The target is a phage tail assembly protein from an unclassified Mesorhizobium, or possibly one domain of it.

Target sequence: MAELADVKKARVTVDINGVDYELIPSPDAIISLSTKYDGLAPLMAALGRMNVLAMADTVIAGLGLEGAKARDMLKAVASSNLLDLMPKLTEFAAICSNGGRPLRSAEDAAQSQESSKNPM

The site is largely helical, spanning target residues L40 to G48 and L83 to N98, with a loop at L103 to S105 and a short helical stretch beyond. Our 65-residue minibinder meets it with two helices.

Starting design: MSESRRTRELRQMARAVEEAIRFFEAILRRKGKGGDSKKARKQLERLKRIYRDFRELIREALASD

Backbone model:
Amino acid sequence: MAELADVKKARVTVDINGVDYELIPSPDAIISLSTKYDGLAPLMAALGRMNVLAMADTVIAGLGLEGAKARDMLKAVASSNLLDLMPKLTEFAAICSNGGRPLRSAEDAAQSQESSKNPM
Amino acid sequence: MSESRRTRELRQMARAVEEAIRFFEAILRRKGKGGDSKKARKQLERLKRIYRDFRELIREALASD
């Protein structure tokens, strides 16, 4: 019953040079990041060290960018406020490691028991 | 009997987040004596929440074993 709310809460918004981008933990993003880093744990370790390529790769995958647009985004990430980005990118990678579903703390509002009218 | 593969992967991710927390804290201490901390504190709490989420996932994985 919370599938749609889960999808929306699984999206992470980042600000890169004054522009907001919504990262989507799509199956393609998960697969590409896992392939490139040999798993999401190594990716998360690189993010924690503020590795610029790992951070850019995460943004690029979350936006589904390829080719020249991906190359432009790498430059934008490299010139951005990395301290502001790292925690959000770590959250995105964690969501990716959870199959693209929001983590438990983000689910608390969606899992709140609400009395619903019995339709019977 | 050792941990499942899933539990080991969750522990590796929890360690990565814990290291990110320590790295972020160290950088913030270097940058400011009384610097603008409200946004940075909010971001640090985000990392700590993720760490707690992984600890809960580990507990769930152990209960399933």
């Amino acid at each position: 019953m919370a599938e749609l709310a889960d999808v929306k809460k699984a999206r992470v918004t980042v600000d890169i040079n004054g522009v907001d981008y919504e990262l989507i933990p799509s199956p393609d993003a998960i697969i590409s990041l896992s392939t490139k880093y040999d798993g999401l744990a190594p990716l998360m370790a690189a993010l924690g060290r503020m590795n610029v390529l790992a951070m850019a790769d995460t943004v690029i995958a979350g936006l589904g960018l390829e080719g020249a647009k991906a190359r432009d985004m790498l430059k934008a990430v490299a010139s951005s406020n990395l301290l502001d980005l790292m925690p959000k990118l770590t959250e995105f990678a964690a969501i990716c490691s959870n199959g693209g579903r929001p983590l438990r703390s983000a689910e608390d509002a969606a899992q709140s028991q609400e009395s619903s009218k019995n339709p019977m | 009997m050792s941990e499942s593969r899933r539990t080991r992967e969750l522990r590796q991710m929890a360690r990565a987040v814990e290291e990110a927390i320590r790295f972020f804290e160290a950088i913030l201490r270097r940058k400011g004596k009384g610097g603008d901390s409200k946004k940075a504190r909010k971001q640090l709490e985000r990392l700590k929440r993720i760490y707690r989420d992984f600890r809960e996932l580990i507990r769930e994985a152990l209960a399933s074993d």

Every structure and binding outcome here is computed, and none is measured. Each step modifies the current lead, initially the starting design, and is compared with it. Substitutions always refer to the binder.

## Step 1: I27T+K39A+R46S

What is I27T+K39A+R46S predicted to do to the strength of the complex?

Result: It weakens it. T27 still lies against the target's L83, but A39 gives up a salt bridge to D84. R46 rests on the target's P87 and K88 and pairs with E91, whereas serine only grazes E91. Any of these changes could contribute.

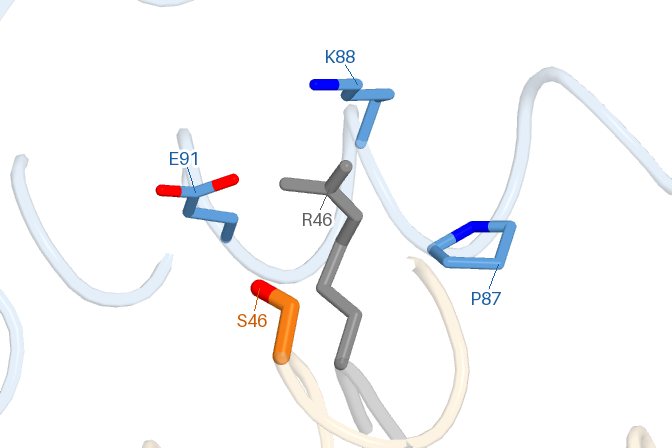
R46S beside the target's P87, K88 and E91, with the old side chain gray, the new one orange and target residues blue, as in all close-ups. The close-ups each come from a single predicted structure, whose polar contacts are dashed; the text goes by what most predictions agree on, which may be fewer bonds.

## Step 2: F54W

Does F54W raise, lower or preserve predicted binding?

Result: It lowers it sharply. F54, on helix 2, sits against the target's M44 and A94. With tryptophan the binder cannot be placed reliably, perhaps because the larger ring does not fit.

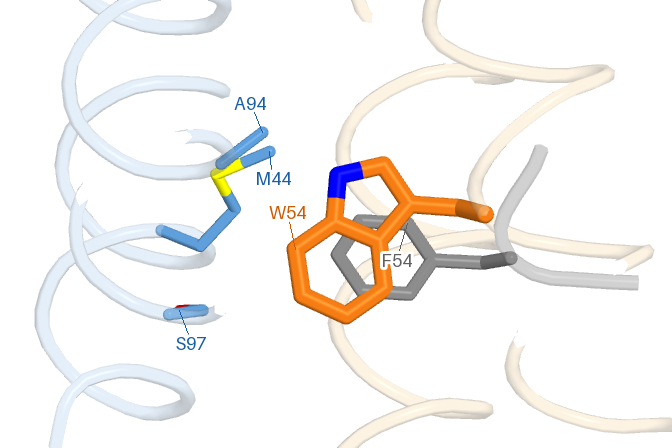
F54W near the target's M44, A94 and S97.

## Step 3: M13V+R49Y+L57S

Which way does the modelled affinity move with M13V+R49Y+L57S?

Result: Far downward. In the lead, M13 reaches the target's A41, M44 and S97, R49 pairs with E91, and L57 brushes N98. The variant has no dependable docking. Shortening M13 is a plausible cause, but lost charge at 49 or lost hydrophobic bulk at 57 could also matter.

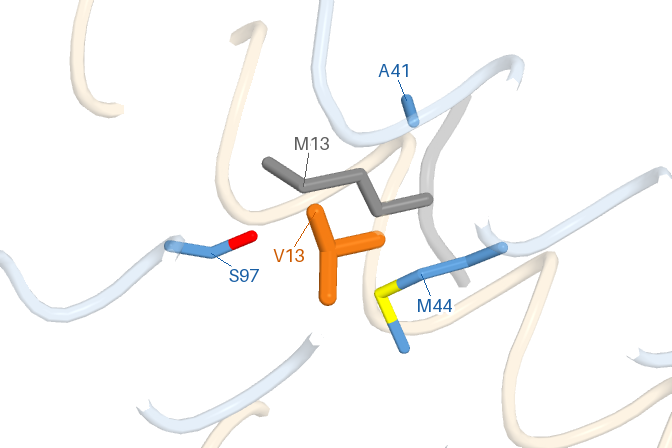
M13V near the target's A41, M44 and S97.

## Step 4: R46I

Is predicted binding enhanced by R46I?

Result: No, it is essentially unaltered. Isoleucine keeps contact with the target's P87, K88 and E91. Losing the E91 salt bridge may be offset by removing a positive charge next to K88. The binder's A20 also slips off M86. The lead stays unchanged.

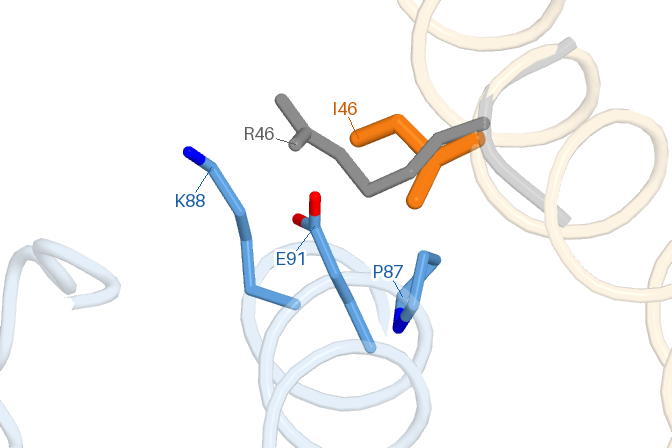
R46I beside the target's P87, K88 and E91.

## Step 5: Q43Y

Would Q43Y be expected to bind less well than the current lead?

Result: Yes, less well. Q43 hydrogen-bonds to the backbone of the target's D84 and touches P87. Tyrosine touches both without that bond. The binder's Q12 gains A41 while R46 loses K88, suggesting that the bulky ring shifts the fit.

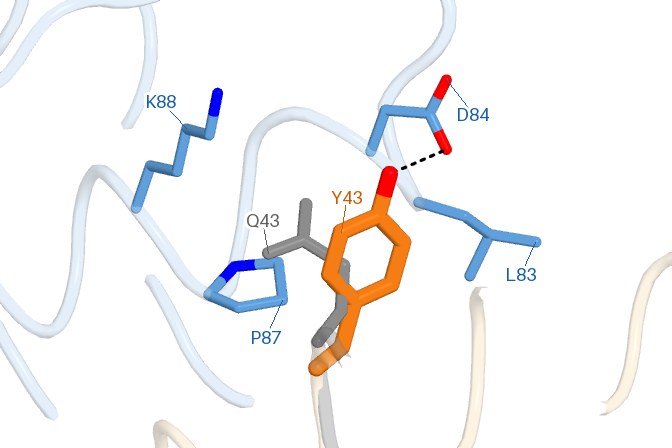
Q43Y beside the target's L83, D84, P87 and K88.

## Step 6: A16L+F24L+E60T

What does A16L+F24L+E60T do to the modelled strength of the complex?

Result: It weakens it greatly. In the lead, A16 meets the target's M44 and A45, F24 covers L83, M86 and P87, and E60 pairs with R104. The variant's position is uncertain, so we cannot say which change does the harm.

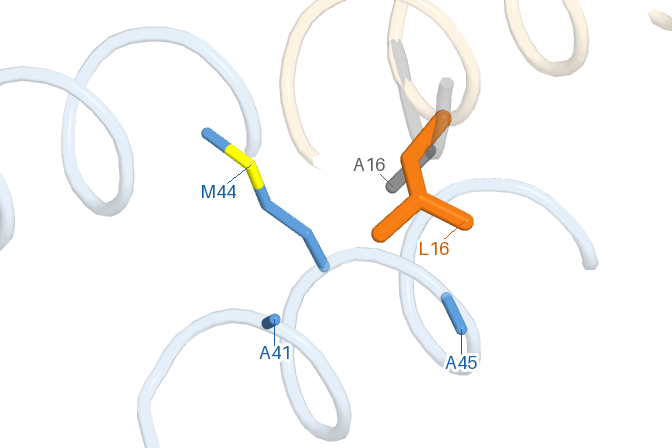
A16L near the target's A41, M44 and A45.

## Step 7: F54T

Is F54T predicted to raise, lower or preserve binding?

Result: It lowers it greatly. Threonine loses phenylalanine's contacts with the target's M44 and A94 and makes no lasting replacements. Since tryptophan also fares badly, this position seems to need a hydrophobic side chain within a limited size range.

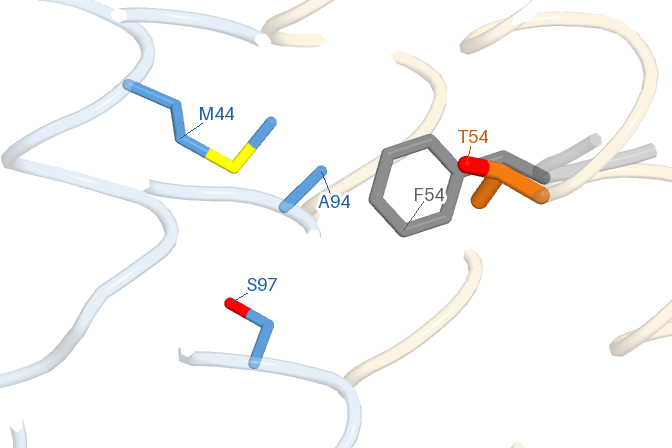
F54T near the target's M44, A94 and S97.

## Step 8: F24R+Q43K

In which direction does F24R+Q43K move the predicted affinity?

Result: Steeply downward. No trustworthy complex emerges. Arginine brings a charge to the target's greasy L83, M86 and P87 patch, while lysine replaces the amide that bonds to D84's backbone. The first looks costlier, but that is an inference.

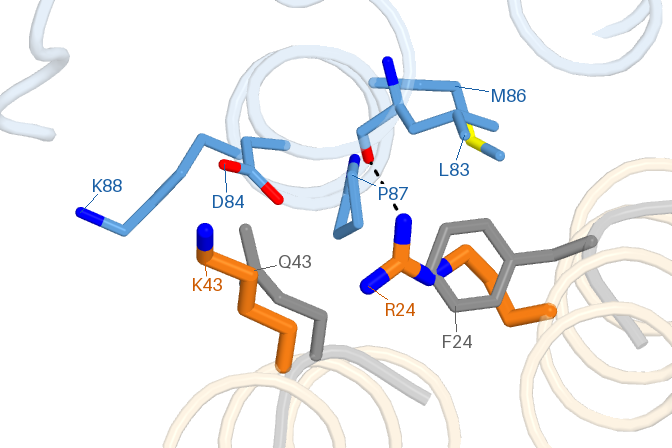
F24R+Q43K near the target's L83, D84, M86, P87 and K88.

## Step 9: A20Q

Does A20Q enhance computed binding?

Result: Yes, it is enhanced. From helix 1, alanine reaches only the target's M86. Glutamine adds G48 and T90 and hydrogen-bonds to T90, apparently filling spare room while giving its amide a partner. The binder's F23 also settles against L83 and M86, though A16 loses A45. This variant becomes the current lead.

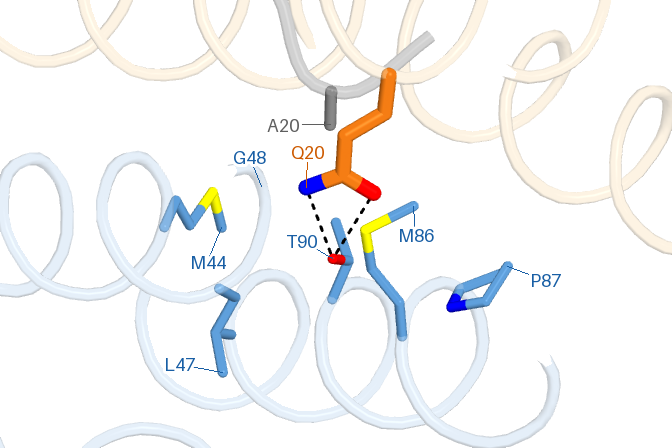
A20Q among the target's M44, G48, M86 and T90.

## Step 10: A16L+D53A

Would A16L+D53A bind less well than the current lead in the prediction?

Result: No, it would bind better. L16 extends alanine's contact with the target's M44 to A41 and A45. A53 keeps L103 but gives up aspartate's hydrogen bonds to S105. Wider hydrophobic coverage may help, as may removing a charge beside L103. Both substitutions carry forward, and A16L alone now seems an unlikely explanation for step 6.

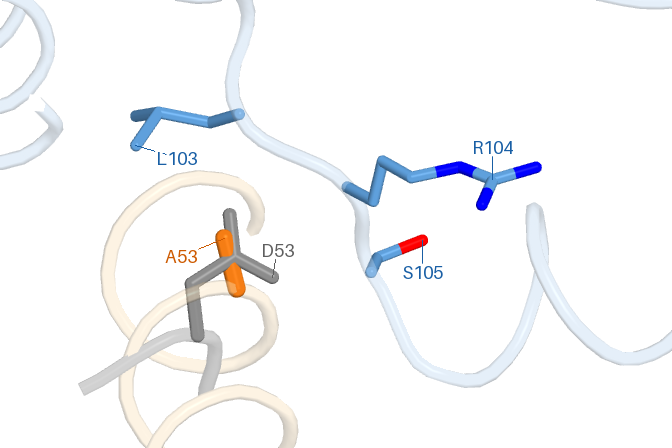
D53A beside the target's L103, R104 and S105.

## Step 11: L16Y+E56V+L57M

How is L16Y+E56V+L57M expected to affect the strength of the complex?

Result: It strengthens it. Y16 covers the same target residues as leucine: A41, M44 and A45. V56 rests against S105 and A106, where glutamate only skims A106 and A109, and M57 firms up a faint contact with N98. The binder's M13 gains L40, and E60 regains its salt bridge to R104. A closer fit may explain the gain, though no substitution is isolated. All three join the lead.

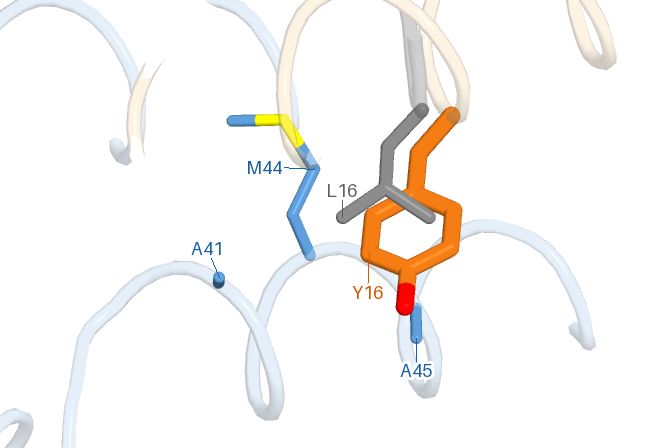
L16Y beside the target's A41, M44 and A45.

## Step 12: R6Q+E9D+I50Y

Does R6Q+E9D+I50Y raise, lower or preserve modelled binding?

Result: It lowers it severely. In the lead, R6 hydrogen-bonds to the backbone of the target's S97, E9 grazes A41, and I50 nestles against T90 and E91. The variant finds no convincing placement. Tyrosine may crowd the helix, though shortening R6 or E9 could contribute.

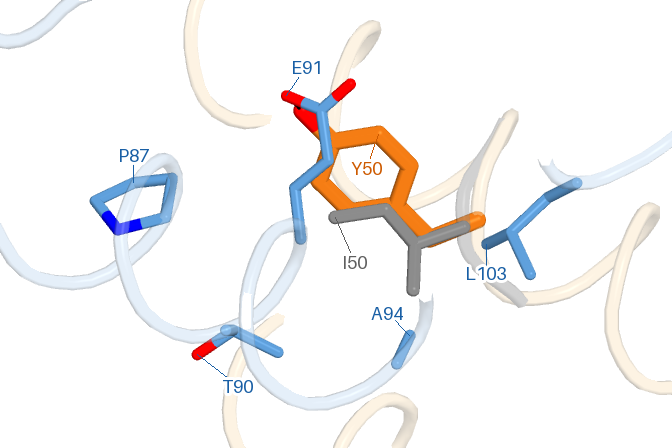
I50Y near the target's P87, T90, E91 and A94.

## Step 13: Y16N+R46I+F54L

Where does the predicted affinity go with Y16N+R46I+F54L?

Result: Nowhere; it stays about level, and the lead is kept. N16 retains the target's M44 and A45 and hydrogen-bonds to A41's backbone. I46 keeps P87 and K88 without the E91 salt bridge. The binder's M57 gains S97, and Q43 moves its bond from D84's backbone to the side chain.

Like threonine earlier, L54 has no persistent target contact, so contacts do not explain why it is tolerated. Leucine may support the binder's own core, or the other changes may compensate.

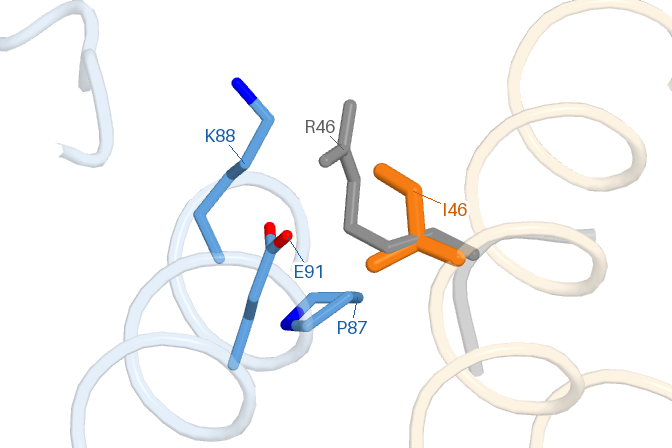
R46I beside the target's P87, K88 and E91.

## Step 14: F24M+M57Q+E60A

Is modelled binding enhanced by F24M+M57Q+E60A?

Result: No, it is diminished. M24 keeps the target's L83 and M86 but misses P87, Q57 only brushes N98 and L103, and A60 cannot pair with R104. The binder's M13 also loses L40, and F23 loses M86. Every variant replacing F24 falls behind, although each carries other substitutions.

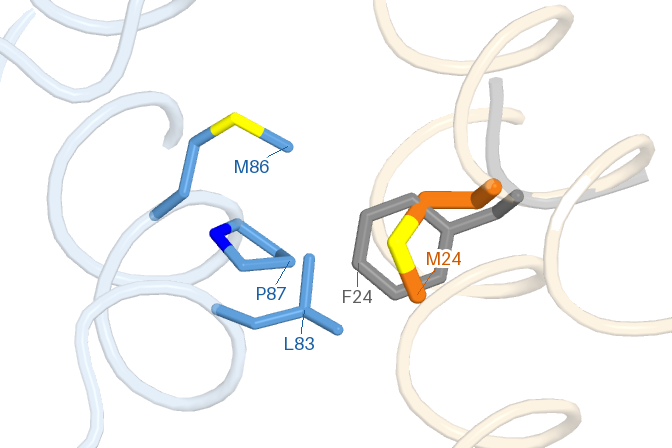
F24M beside the target's L83, M86 and P87.

## Step 15: I50Q

Is I50Q predicted to bind less well than the current lead?

Result: Yes, far less well. Glutamine keeps isoleucine's contacts with the target's T90 and E91 and adds hydrogen bonds to the backbone of P87 and E91, while the binder's M13 loses L40. Those bonds probably cannot repay the cost of burying an amide where a compact hydrophobic group fits.

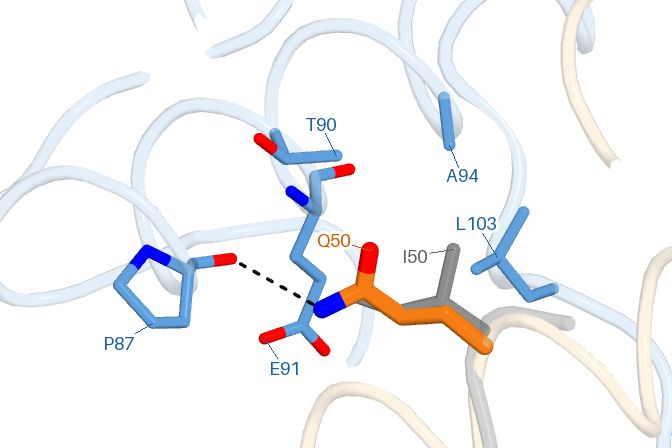
I50Q beside the target's P87, T90 and E91.

## Step 16: I50V

What does I50V do to the computed strength of the complex?

Result: Nothing notable, so the lead keeps I50. Valine loses the target's T90 but holds E91. Compared with glutamine, this suggests that a branched, nonpolar side chain matters more here than any single contact.

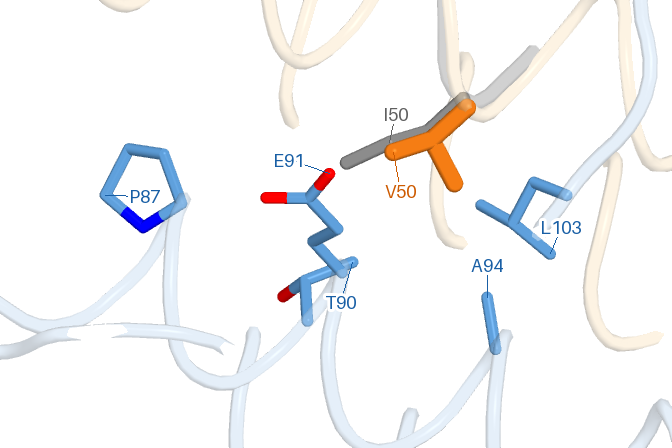
I50V near the target's P87, T90 and E91.

## Step 17: L47A

Should we expect L47A to raise, lower or preserve binding?

Result: The prediction falls drastically. L47 presses against the target's P87 and T90, and with alanine the binder has no reliable position. Removing most of the side chain probably leaves a hollow in the interface, and may loosen the binder's own helices.

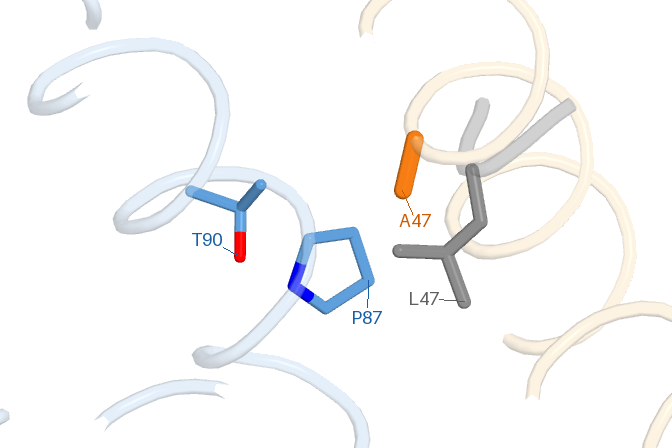
L47A near the target's P87 and T90.

## Step 18: Q43A+I50V

Which way does Q43A+I50V shift the expected affinity?

Result: It stays roughly put, and the lead is retained. A43 keeps the target's P87 without bonding to D84, and V50 again holds only E91. As I50V alone is neutral, the bond seems dispensable, making bulk the likelier problem with Q43Y.

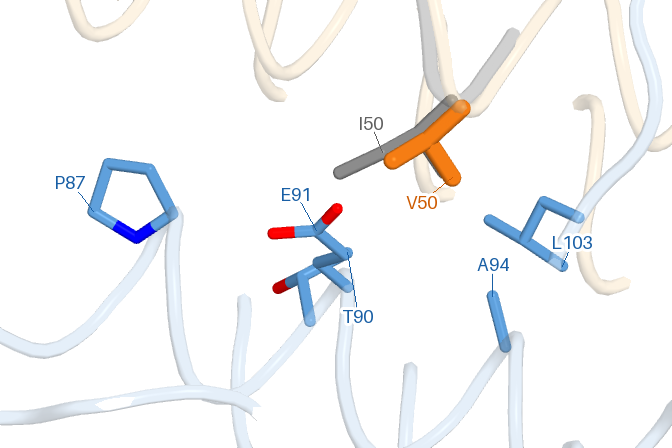
I50V near the target's P87, T90 and E91.

## Step 19: V17K+R59E

Does V17K+R59E enhance predicted binding?

Result: No, it is greatly diminished, and the docking becomes uncertain. V17 only skims the target's M44 and T90, and R59 only A106, so lost contacts explain little. Lysine may bury a charge between the binder's helices and the target, but the charge reversal at 59 cannot be excluded.

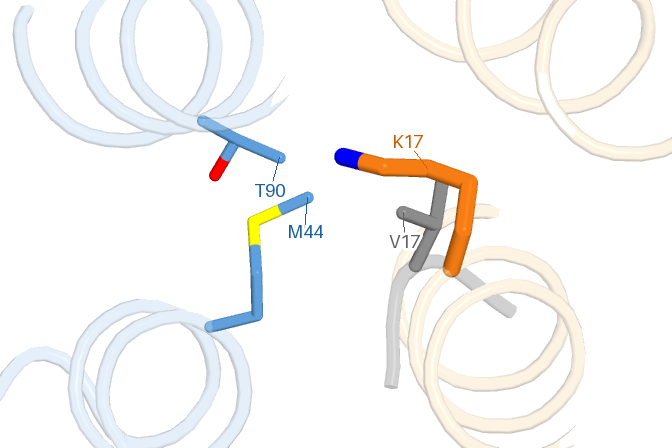
V17K near the target's M44 and T90.

## The overall best design

The lead from step 11 is the best design, carrying A16Y+A20Q+D53A+E56V+L57M relative to the start. It is predicted to bind far better than the starting design, with a confidently modelled interface.

Final design: MSESRRTRELRQMARYVEEQIRFFEAILRRKGKGGDSKKARKQLERLKRIYRAFRVMIREALASD

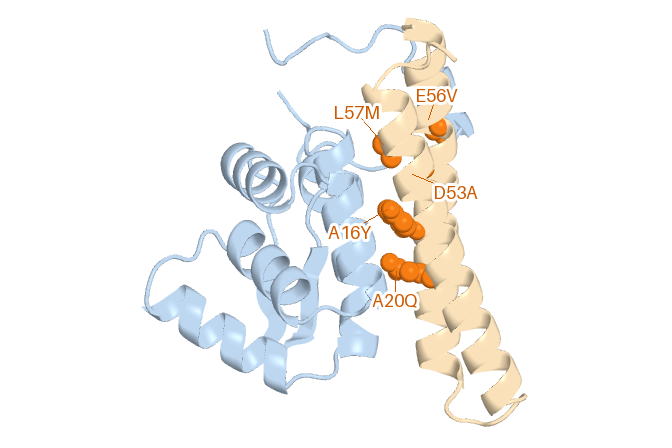
The final complex, with the target pale blue, the binder pale orange and side chains that differ from the start as orange spheres.

## What this target wants

The predictions favor a hydrophobic center on the binder's helix 2: leucine at 47 against the target's P87 and T90, isoleucine or valine at 50, and phenylalanine at 54 by M44 and A94, with leucine tolerated there in one combination. On helix 1, they favor glutamine at 20, bonded to T90, the only gain traced to a single substitution.

Evidence from combinations supports keeping binder M13 and F24 over the target's hydrophobic patches, a side chain larger than alanine at 16, and nonpolar residues at 53, 56 and 57. The salt bridge from binder position 46 and the hydrogen bond from 43 appear optional.

The predictions disfavor alanine at 47, glutamine at 50, tryptophan or threonine at 54 and tyrosine at 43. Less certainly, they warn against tyrosine at 50 and positive charges at 17 or 24.